A binder for this site on a MarR family transcriptional regulator from Escherichia faced a mixed chemical problem. The largely helical surface set greasy side chains among histidines and charges of both signs, so covering its nonpolar patches risked stripping water from polar groups that would then need new partners.

Target sequence: MISKAWNVKLNSPIQKLVLMALAEKADNKGRVHDASRKEVAAMCELPVHTVHDAFAALMDKGFVCRLDAFSDVYVVMLPEG

Starting antibody Fv: VH: EVQLEQSGAELMKPGASVKISCKATGYTSDFDIAEWIKQRPGHSLEWIGEIDLEDSDTYYNEKVKGKVTFTADASSNTAYMQLSSLTSEDSAVYYCARHIDTGTYWGQGTTLTVSS VL: DIELTQSPATLSVTPGDSVSLSCRASQSVLDALHWYQQKSHESPRLLIKYATQLMSGIPSRFSGSGSGTDFTLSINSVETEDFGVYFCQQMAQKPLTFGGGTKLDIK

This is the structural model for those sequences.
């Protein structure tokens, strides 16, 4: 997960940092079982609403999605390459 | 249709306290941060701090420590800012901004006038 | 606290001119810089988020550039509705801070 995340081009250092934090928290299937914005903000040393914006941007770009509509589990979606 | 409504203008005497409200409607969101911003005439915008509506966690700008208190009522989607020991330096327009899942939205502002 | 220094303080132009407004941070804010427009007696309006991202409903004559410490808001062919005050805001570190503003005046 970490190695693939480093190769993602986001044109945003903040979005990259948040993606790296999520990849660190992800299991071997890319699932993040506790995607606390406050915990990610602490890991990144960023304001929580800045992390929230990056989280939303990563979802819009398809690099993070919810596992399903009723789950608090998120999936880090990294390209094969 | 996200709508923010701040409480109306206030005319207060020095030494009093005032509580400004910021109610949001037209959305559902798991993430909701209320930010408060002060603007004196002829001055720039000054960030006062924030409150998380989910858990009432707060952050205050050091410059306003002891002056302001944030509270929130999640059931009514309303954030509050109380200003204490008012002086003429507290005369300003106070904006509420709500940061939610769909973006950041600004209230119309609340004018506070502190006059002897 | 991160200081944002905006220049010039006032810029007088005629409609049709193109302008650039500067915002400089006392330390790197990465790309976490927003541009707001404020017209008299109105709340601020977000024009550009994260240095370059134009908000929905904002005319394409507005654009943002820069990263780190130096940021620019550009307005191609200023229109009469564009006159007002422009603020930058950093979102990299609490407390959040605003620049002193640039007033865009007619003439």
């Amino acid at each position: 997960m970490i190695s693939k995340a480093w190769n993602v081009k986001l044109n945003s250092p903040i979005q990259k940092l948040v993606l790296m934090a999520l990849a660190e928290k992800a299991d071997n299937k890319g699932r993040v079982h506790d995607a606390s914005r406050k915990e990610v903000a602490a890991m990144c040393e960023l304001p929580v609403h800045t992390v929230h914006d990056a989280f939303a941007a990563l979802m819009d770009k398809g690099f993070v999605c919810r596992l399903d509509a009723f789950s608090d589990v998120y999936v880090v979606m990294l390209p094969e390459g | 249709e996200v709508q923010l409504e701040q409480s109306g203008a206030e005319l207060m005497k020095p030494g009093a306290s005032v509580k400004i409200s910021c109610k949001a409607t037209g959305y559902t969101s798991d993430f909701d941060i209320a930010e408060w911003i002060k603007q004196r005439p002829g001055h720039s915008l000054e960030w006062i701090g924030e409150i998380d509506l989910e858990d009432s966690d707060t952050y205050y700008n050091e410059k306003v420590k002891g002056k302001v208190t944030f509270t929130a009522d999640a059931s009514s989607n309303t954030a509050y800012m109380q200003l204490s020991s008012l002086t003429s330096e507290d005369s300003a327009v106070y904006y509420c901004a709500r940061h939610i899942d769909t973006g950041t939205y600004w209230g119309q502002g609340t004018t506070l006038t502190v006059s002897s | 606290d991160i200081e944002l220094t905006q220049s010039p303080a006032t810029l007088s132009v005629t409609p049709g001119d193109s302008v650039s407004l500067s915002c400089r941070a006392s330390q790197s804010v990465l790309d976490a810089l927003h541009w707001y427009q404020q017209k008299s007696h109105e709340s601020p309006r977000l024009l550009i988020k994260y240095a370059t991202q134009l908000m929905s409903g904002i005319p394409s004559r507005f654009s943002g550039s820069g990263s780190g410490t130096d940021f620019t808001l550009s307005i191609n062919s200023v229109e009469t509705e564009d006159f007002g005050v422009y603020f930058c805001q950093q979102m990299a570190q609490k407390p959040l801070t605003f620049g002193g503003g640039t007033k865009l005046d007619i003439k």

Everything said here about structures and binding came from computational prediction, not measurement. Residues are numbered sequentially along each chain, and each mutant was made from the best design so far, called the template.

## Mutant 1

Heavy-chain Asp32Glu with light-chain Met91Val/Ala92Phe produced essentially unaltered predicted binding. Light-chain Val91 kept methionine's packing against target His49 and the backbone hydrogen bond to Thr50. Light-chain Phe92 settled against target Leu46, which alanine had only grazed, while heavy-chain Glu32 made no lasting contact. The added packing brought no evident net gain, and the template stayed.

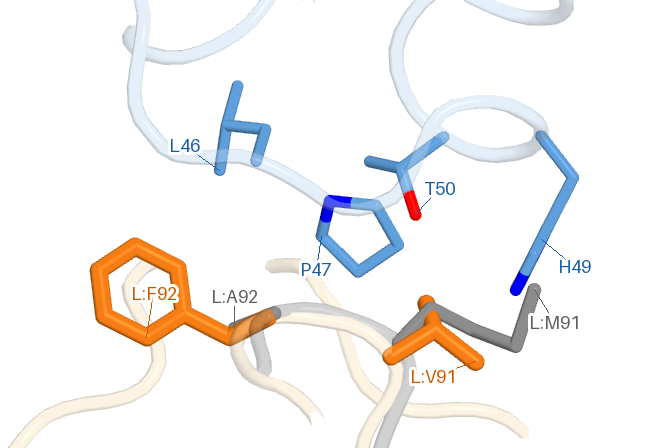
Light-chain Met91Val/Ala92Phe, with old side chains gray, new ones orange, and target Leu46, Pro47, His49 and Thr50 blue. Only one of the repeated predictions is pictured each time, with dashes for its possible hydrogen bonds; the text goes by what most predictions agree on, which may be fewer bonds.

## Mutant 2

The form carrying heavy-chain Glu35Gln/Ile100Val and light-chain Leu30Arg was predicted to grip the target less tightly. Heavy-chain position 35 still brushed target His49, but heavy-chain Val100 lost a faint contact with His52. Light-chain Arg30 lay against target Pro13 as well as Ile14. A charge may have suited that nonpolar patch poorly, although no mutation was isolated.

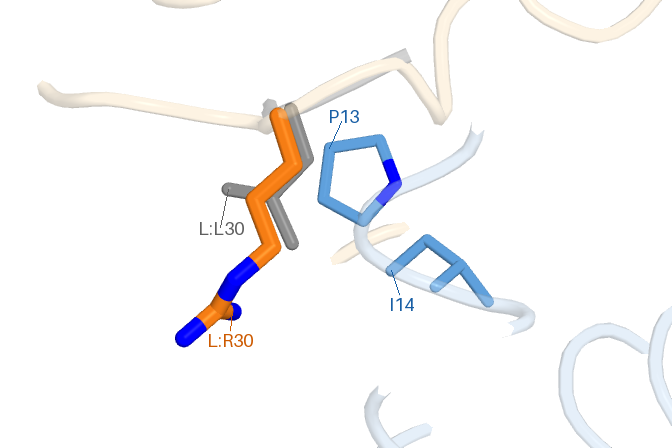
Light-chain Leu30Arg beside target Pro13 and Ile14.

## Mutant 3

For heavy-chain Asp52Phe/His99Arg with light-chain Tyr50Arg, predicted binding deteriorated sharply. In the template, heavy-chain Asp52 formed a salt bridge with target Lys38, while heavy-chain His99 and light-chain Tyr50 combined ring packing with hydrogen bonds to target Asp53. The mutant could not be placed reliably, so its contacts were unknown; replacing these anchors together was plausibly too disruptive.

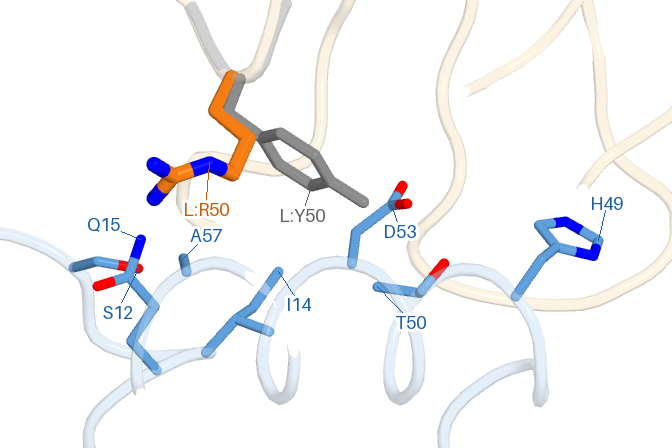
Light-chain Tyr50Arg laid onto the template's pose, near target Ile14, Thr50 and Asp53.

## Mutant 4

What heavy-chain Thr28Asn with light-chain Met91Val produced was about the same modelled binding. Heavy-chain position 28 had no stable contact in either form, and light-chain Val91 again preserved the contacts with target His49 and Thr50. Heavy-chain Phe31 left target Val48 at no apparent cost. The starting design remained the template.

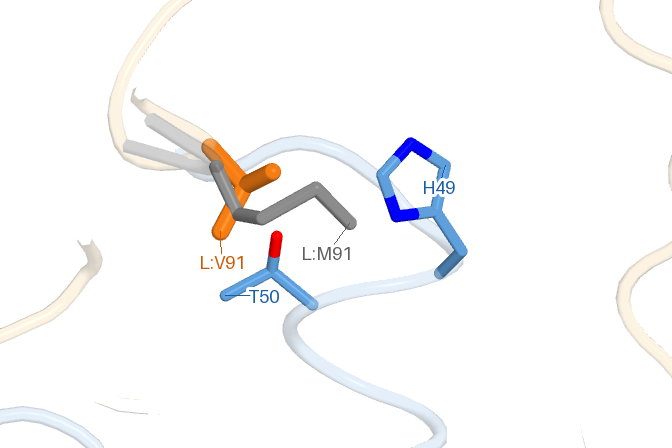
Light-chain Met91Val beside target His49 and Thr50.

## Mutant 5

The heavy-chain Gly103Asn form was predicted to grip more tightly and became the template. Neither residue at this CDR-H3 position touched the target consistently, so the contacts did not explain the gain. Replacing flexible glycine might have steadied the loop.

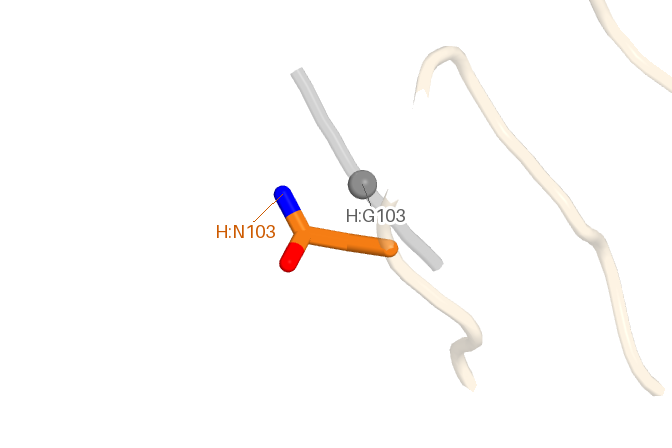
Heavy-chain Gly103Asn, with no target residue near enough to draw.

## Mutant 6

For the light-chain Leu30Ile variant, computed binding deteriorated. Both isomers rested against target Pro13 and Ile14, but light-chain Asp31 lost its hydrogen bond to target Ser12 and its contact with Pro13, and light-chain Tyr50 left Ile14. Isoleucine branches closer to the backbone, which may have nudged its neighbours out of place.

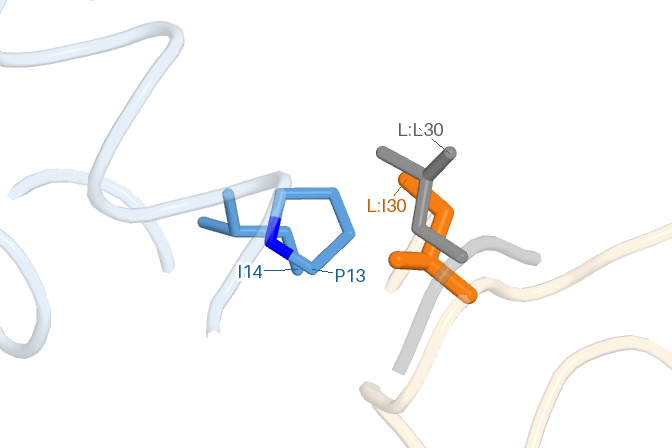
Light-chain Leu30Ile beside target Pro13 and Ile14.

## Mutant 7

Heavy-chain Asp32Glu with light-chain Ala92Phe/Lys94Val produced tighter predicted binding, and all three mutations were carried forward. Light-chain Phe92 covered target Leu46, and light-chain Val94 replaced a charged side chain against nonpolar Pro47. Heavy-chain Glu32 just reached target His52.

The pose also shifted. Heavy-chain Asp30 gained a salt bridge to target Arg66 and contact with Phe70, heavy-chain Phe31 traded target Val48 and His49 for Arg37, and heavy-chain Asp52 released target Lys38. Since the other two mutations had appeared in mutant 1 without benefit, light-chain Lys94Val plausibly mattered, though perhaps only in combination.

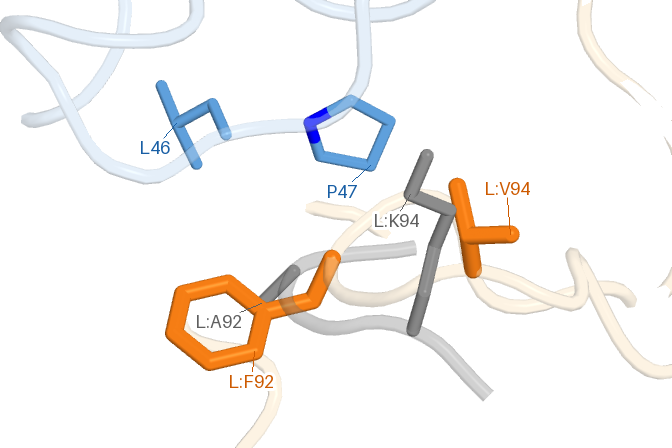
Light-chain Ala92Phe/Lys94Val beside target Leu46 and Pro47.

## Mutant 8

The form with heavy-chain Ser29Tyr and light-chain Phe92Asn was expected to hold less tightly. Heavy-chain Tyr29 leaned on target Phe70, but heavy-chain Asp30 lost that contact. Light-chain Asn92 only skimmed target Leu46 and its neighbours. A small amide probably covered leucine poorly, although either mutation could have caused the decline.

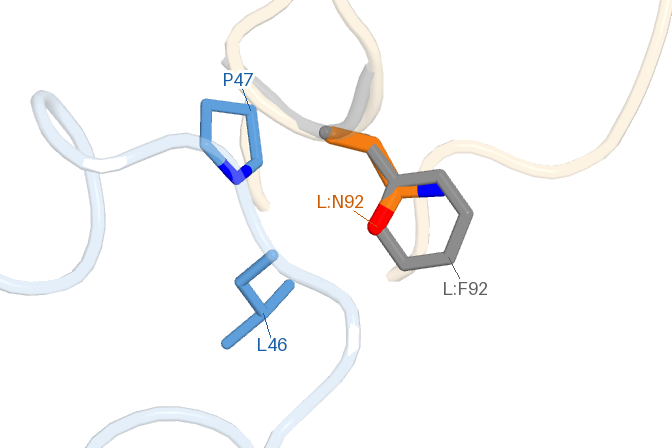
Light-chain Phe92Asn beside target Leu46 and Pro47.

## Mutant 9

For heavy-chain Ser29Gly with light-chain Phe92Tyr, predicted binding worsened. Light-chain Tyr92 still covered target Leu46, whereas heavy-chain Gly29 lost a glancing contact with target Phe70. Heavy-chain Asp30 also left Phe70, and heavy-chain Glu54 lost its salt bridge to target Arg66. Glycine may have loosened CDR-H1, but a cost from tyrosine's hydroxyl could not be excluded.

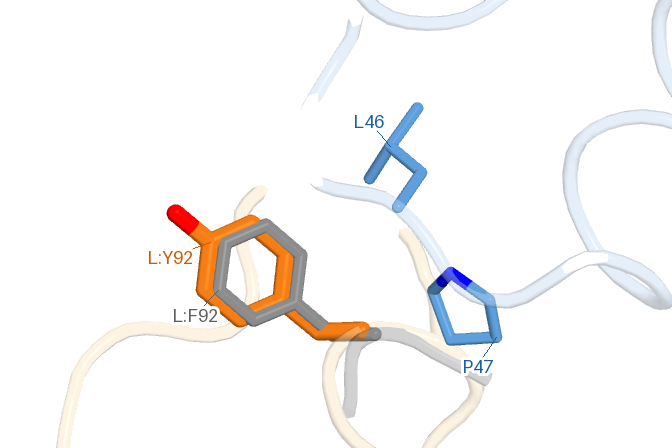
Light-chain Phe92Tyr beside target Leu46 and Pro47.

## Mutant 10

What heavy-chain Phe31Val produced was much weaker modelled binding. The CDR-H1 ring had touched target Arg37, His52, Phe55, Ala56 and Met59; valine reached only Arg37 and His52. Heavy-chain Asp52 also lost a salt bridge to Arg37. This lone mutation suggested that being hydrophobic was not enough: the side chain needed the size to reach the helix's nonpolar face.

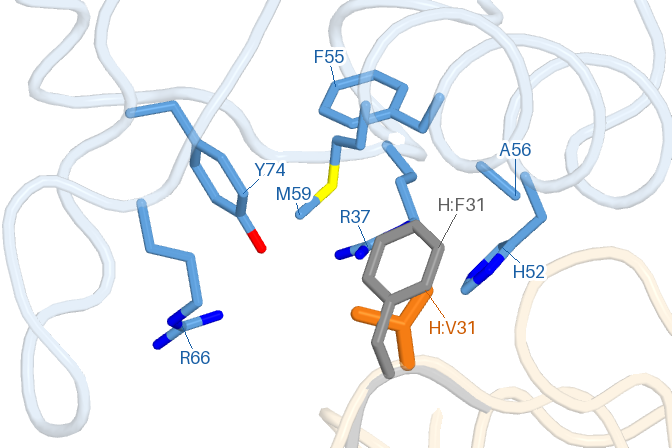
Heavy-chain Phe31Val among target Arg37, His52, Phe55, Ala56 and Met59.

## Mutant 11

The form with heavy-chain His99Tyr and light-chain Met91Leu was predicted to grip less tightly. Light-chain Leu91 kept methionine's contacts. Heavy-chain His99 had engaged target His49 and His52, and tyrosine hydrogen-bonded to both and to Asp53. However, the pose moved, and heavy-chain Phe31 came away from target Phe55 and Ala56. The new hydrogen bonds apparently did not repay the packing lost elsewhere.

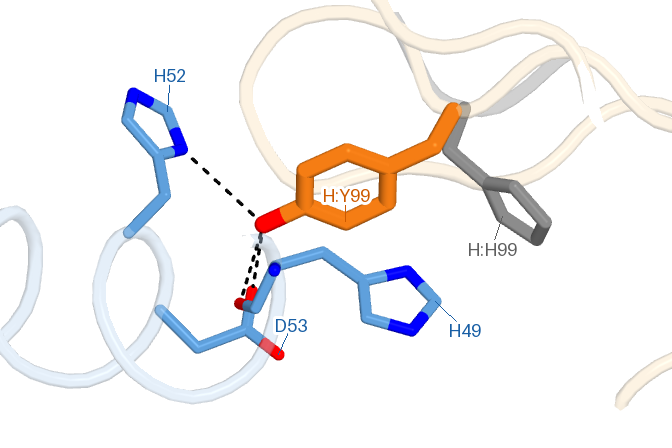
Heavy-chain His99Tyr near target His49, His52 and Asp53, with the old binder laid onto the new pose.

## Mutant 12

For heavy-chain Glu32Asp with light-chain Val94Ile, computed binding deteriorated greatly. Locally little changed: heavy-chain Asp32 lost a marginal contact with target His52, and light-chain Ile94 still met target Pro47. Yet the binder slid back toward its starting contacts, with heavy-chain Phe31 returning to target Val48 and His49 and heavy-chain Asp30 leaving target Arg66 and Phe70. One or both conservative mutations seemingly tipped the balance between poses.

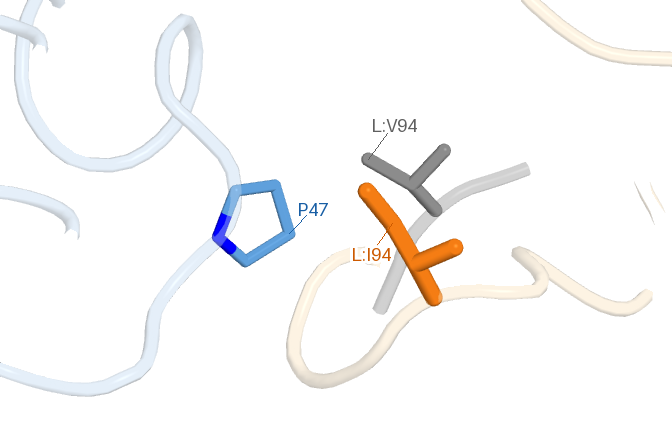
Light-chain Val94Ile beside target Pro47.

## Mutant 13

Heavy-chain Glu54Gln with light-chain Met91Val produced tighter predicted binding, and both entered the template. In CDR-H2, glutamate had formed salt bridges with target Arg37 and Arg66 and a hydrogen bond to Tyr74. Glutamine instead hydrogen-bonded to target Arg37, Asp72 and Tyr74, while heavy-chain Asp55 took up a salt bridge with Arg37. An amide both donates and accepts hydrogen bonds, which may have suited this patch of mixed charge. Light-chain Val91 kept the old contacts, making glutamine the likelier, though unproven, contributor.

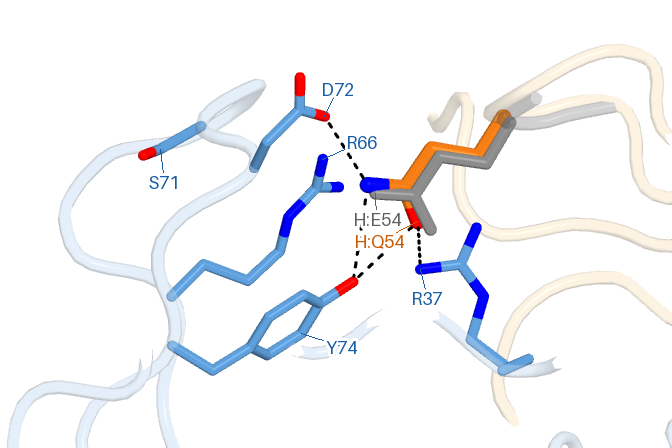
Heavy-chain Glu54Gln among target Arg37, Arg66, Asp72 and Tyr74.

## Mutant 14

The heavy-chain Ser29Asn/Ile33Lys form was modelled as gripping far less tightly. Heavy-chain Ile33 had nestled against target His49 and His52, whereas lysine lay against target Val48. Heavy-chain Asn29 lost serine's slight touch on target Phe70, and a change of pose again pulled heavy-chain Phe31 off target Phe55 and Ala56. A long, charged side chain probably fitted poorly beside the histidines, although it was not tested alone.

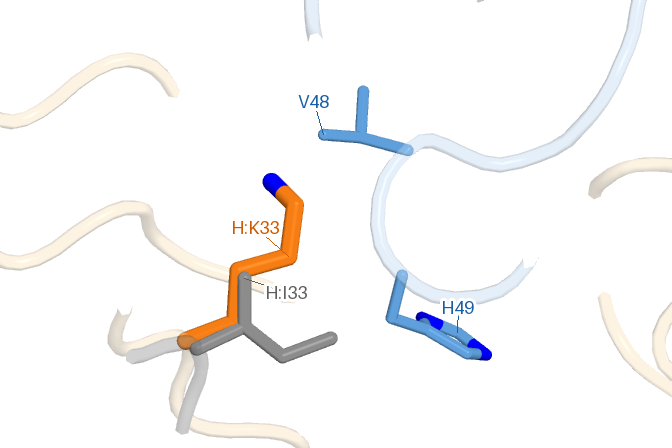
Heavy-chain Ile33Lys near target Val48 and His49, with the old binder laid onto the new pose.

## Mutant 15

For the heavy-chain Asp52Phe variant, predicted binding declined. The ring found packing against target Val48 and His52 but gave up aspartate's salt bridge to Arg37. Heavy-chain Glu50 and His99 also lost backbone hydrogen bonds with target His49 and His52, respectively. These polar interactions were apparently worth more than the added nonpolar contact.

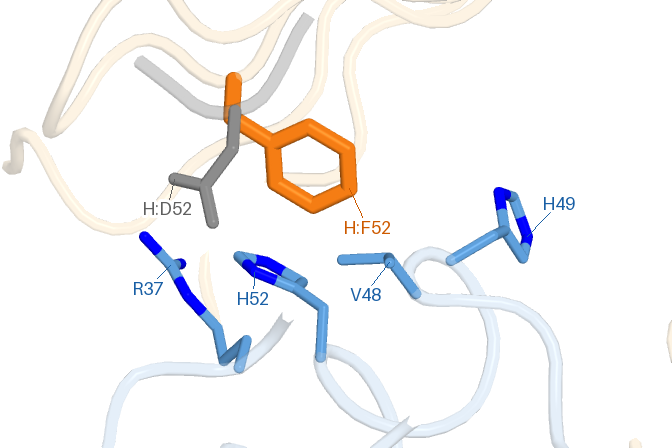
Heavy-chain Asp52Phe among target Arg37, Val48, His49 and His52.

## Mutant 16

What light-chain Val91Asn produced was weaker computed binding. Asparagine kept the backbone hydrogen bond to target Thr50 and added bonds to Thr50 and Asp53, but lost the packing against target His49 that methionine, leucine and valine had all supplied. The new bonds may not have covered that loss and the cost of removing water from an amide.

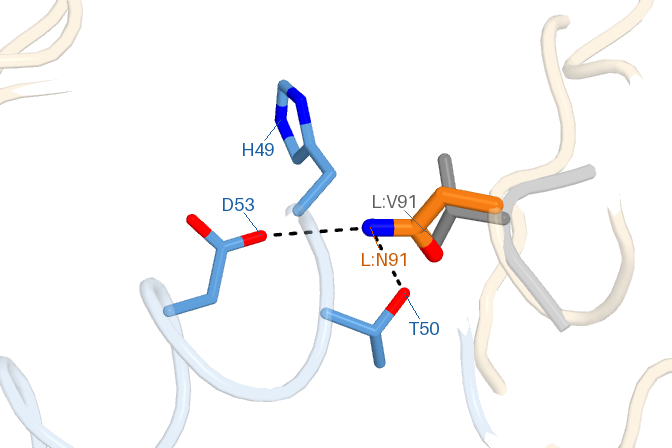
Light-chain Val91Asn beside target His49, Thr50 and Asp53.

## The resulting design

Mutant 13 was the best overall, with far better predicted binding than the start. It carried heavy-chain Asp32Glu/Glu54Gln/Gly103Asn and light-chain Met91Val/Ala92Phe/Lys94Val.

Final sequence: VH: EVQLEQSGAELMKPGASVKISCKATGYTSDFEIAEWIKQRPGHSLEWIGEIDLQDSDTYYNEKVKGKVTFTADASSNTAYMQLSSLTSEDSAVYYCARHIDTNTYWGQGTTLTVSS VL: DIELTQSPATLSVTPGDSVSLSCRASQSVLDALHWYQQKSHESPRLLIKYATQLMSGIPSRFSGSGSGTDFTLSINSVETEDFGVYFCQQVFQVPLTFGGGTKLDIK

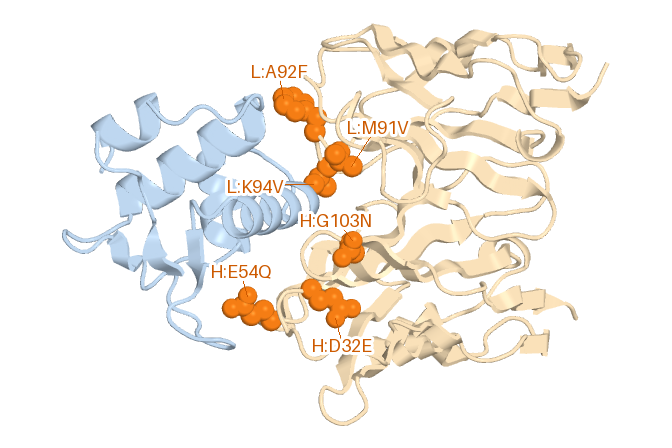
The final complex, with the target pale blue, the binder pale orange and the changed side chains as orange spheres.

In the heavy chain, the predictions favored a large aromatic at position 31 against target Phe55, Ala56 and Met59, with isoleucine at 33 and histidine at 99 beside target His49 and His52. Around this core they favored acids at heavy-chain 30, 52 and 55 for target Arg66 and Arg37, probably an amide at heavy-chain 54, and asparagine over glycine at heavy-chain 103.

In the light chain, they favored nonpolar Val91, Phe92 and Val94 against target His49, Leu46 and Pro47, respectively, with light-chain Leu30 retained and light-chain Tyr50 hydrogen-bonded to target Asp53. They argued against shrinking heavy-chain Phe31, changing heavy-chain Glu32 and light-chain Val94 together, placing charges at nonpolar contacts, or buying hydrogen bonds at the expense of established packing.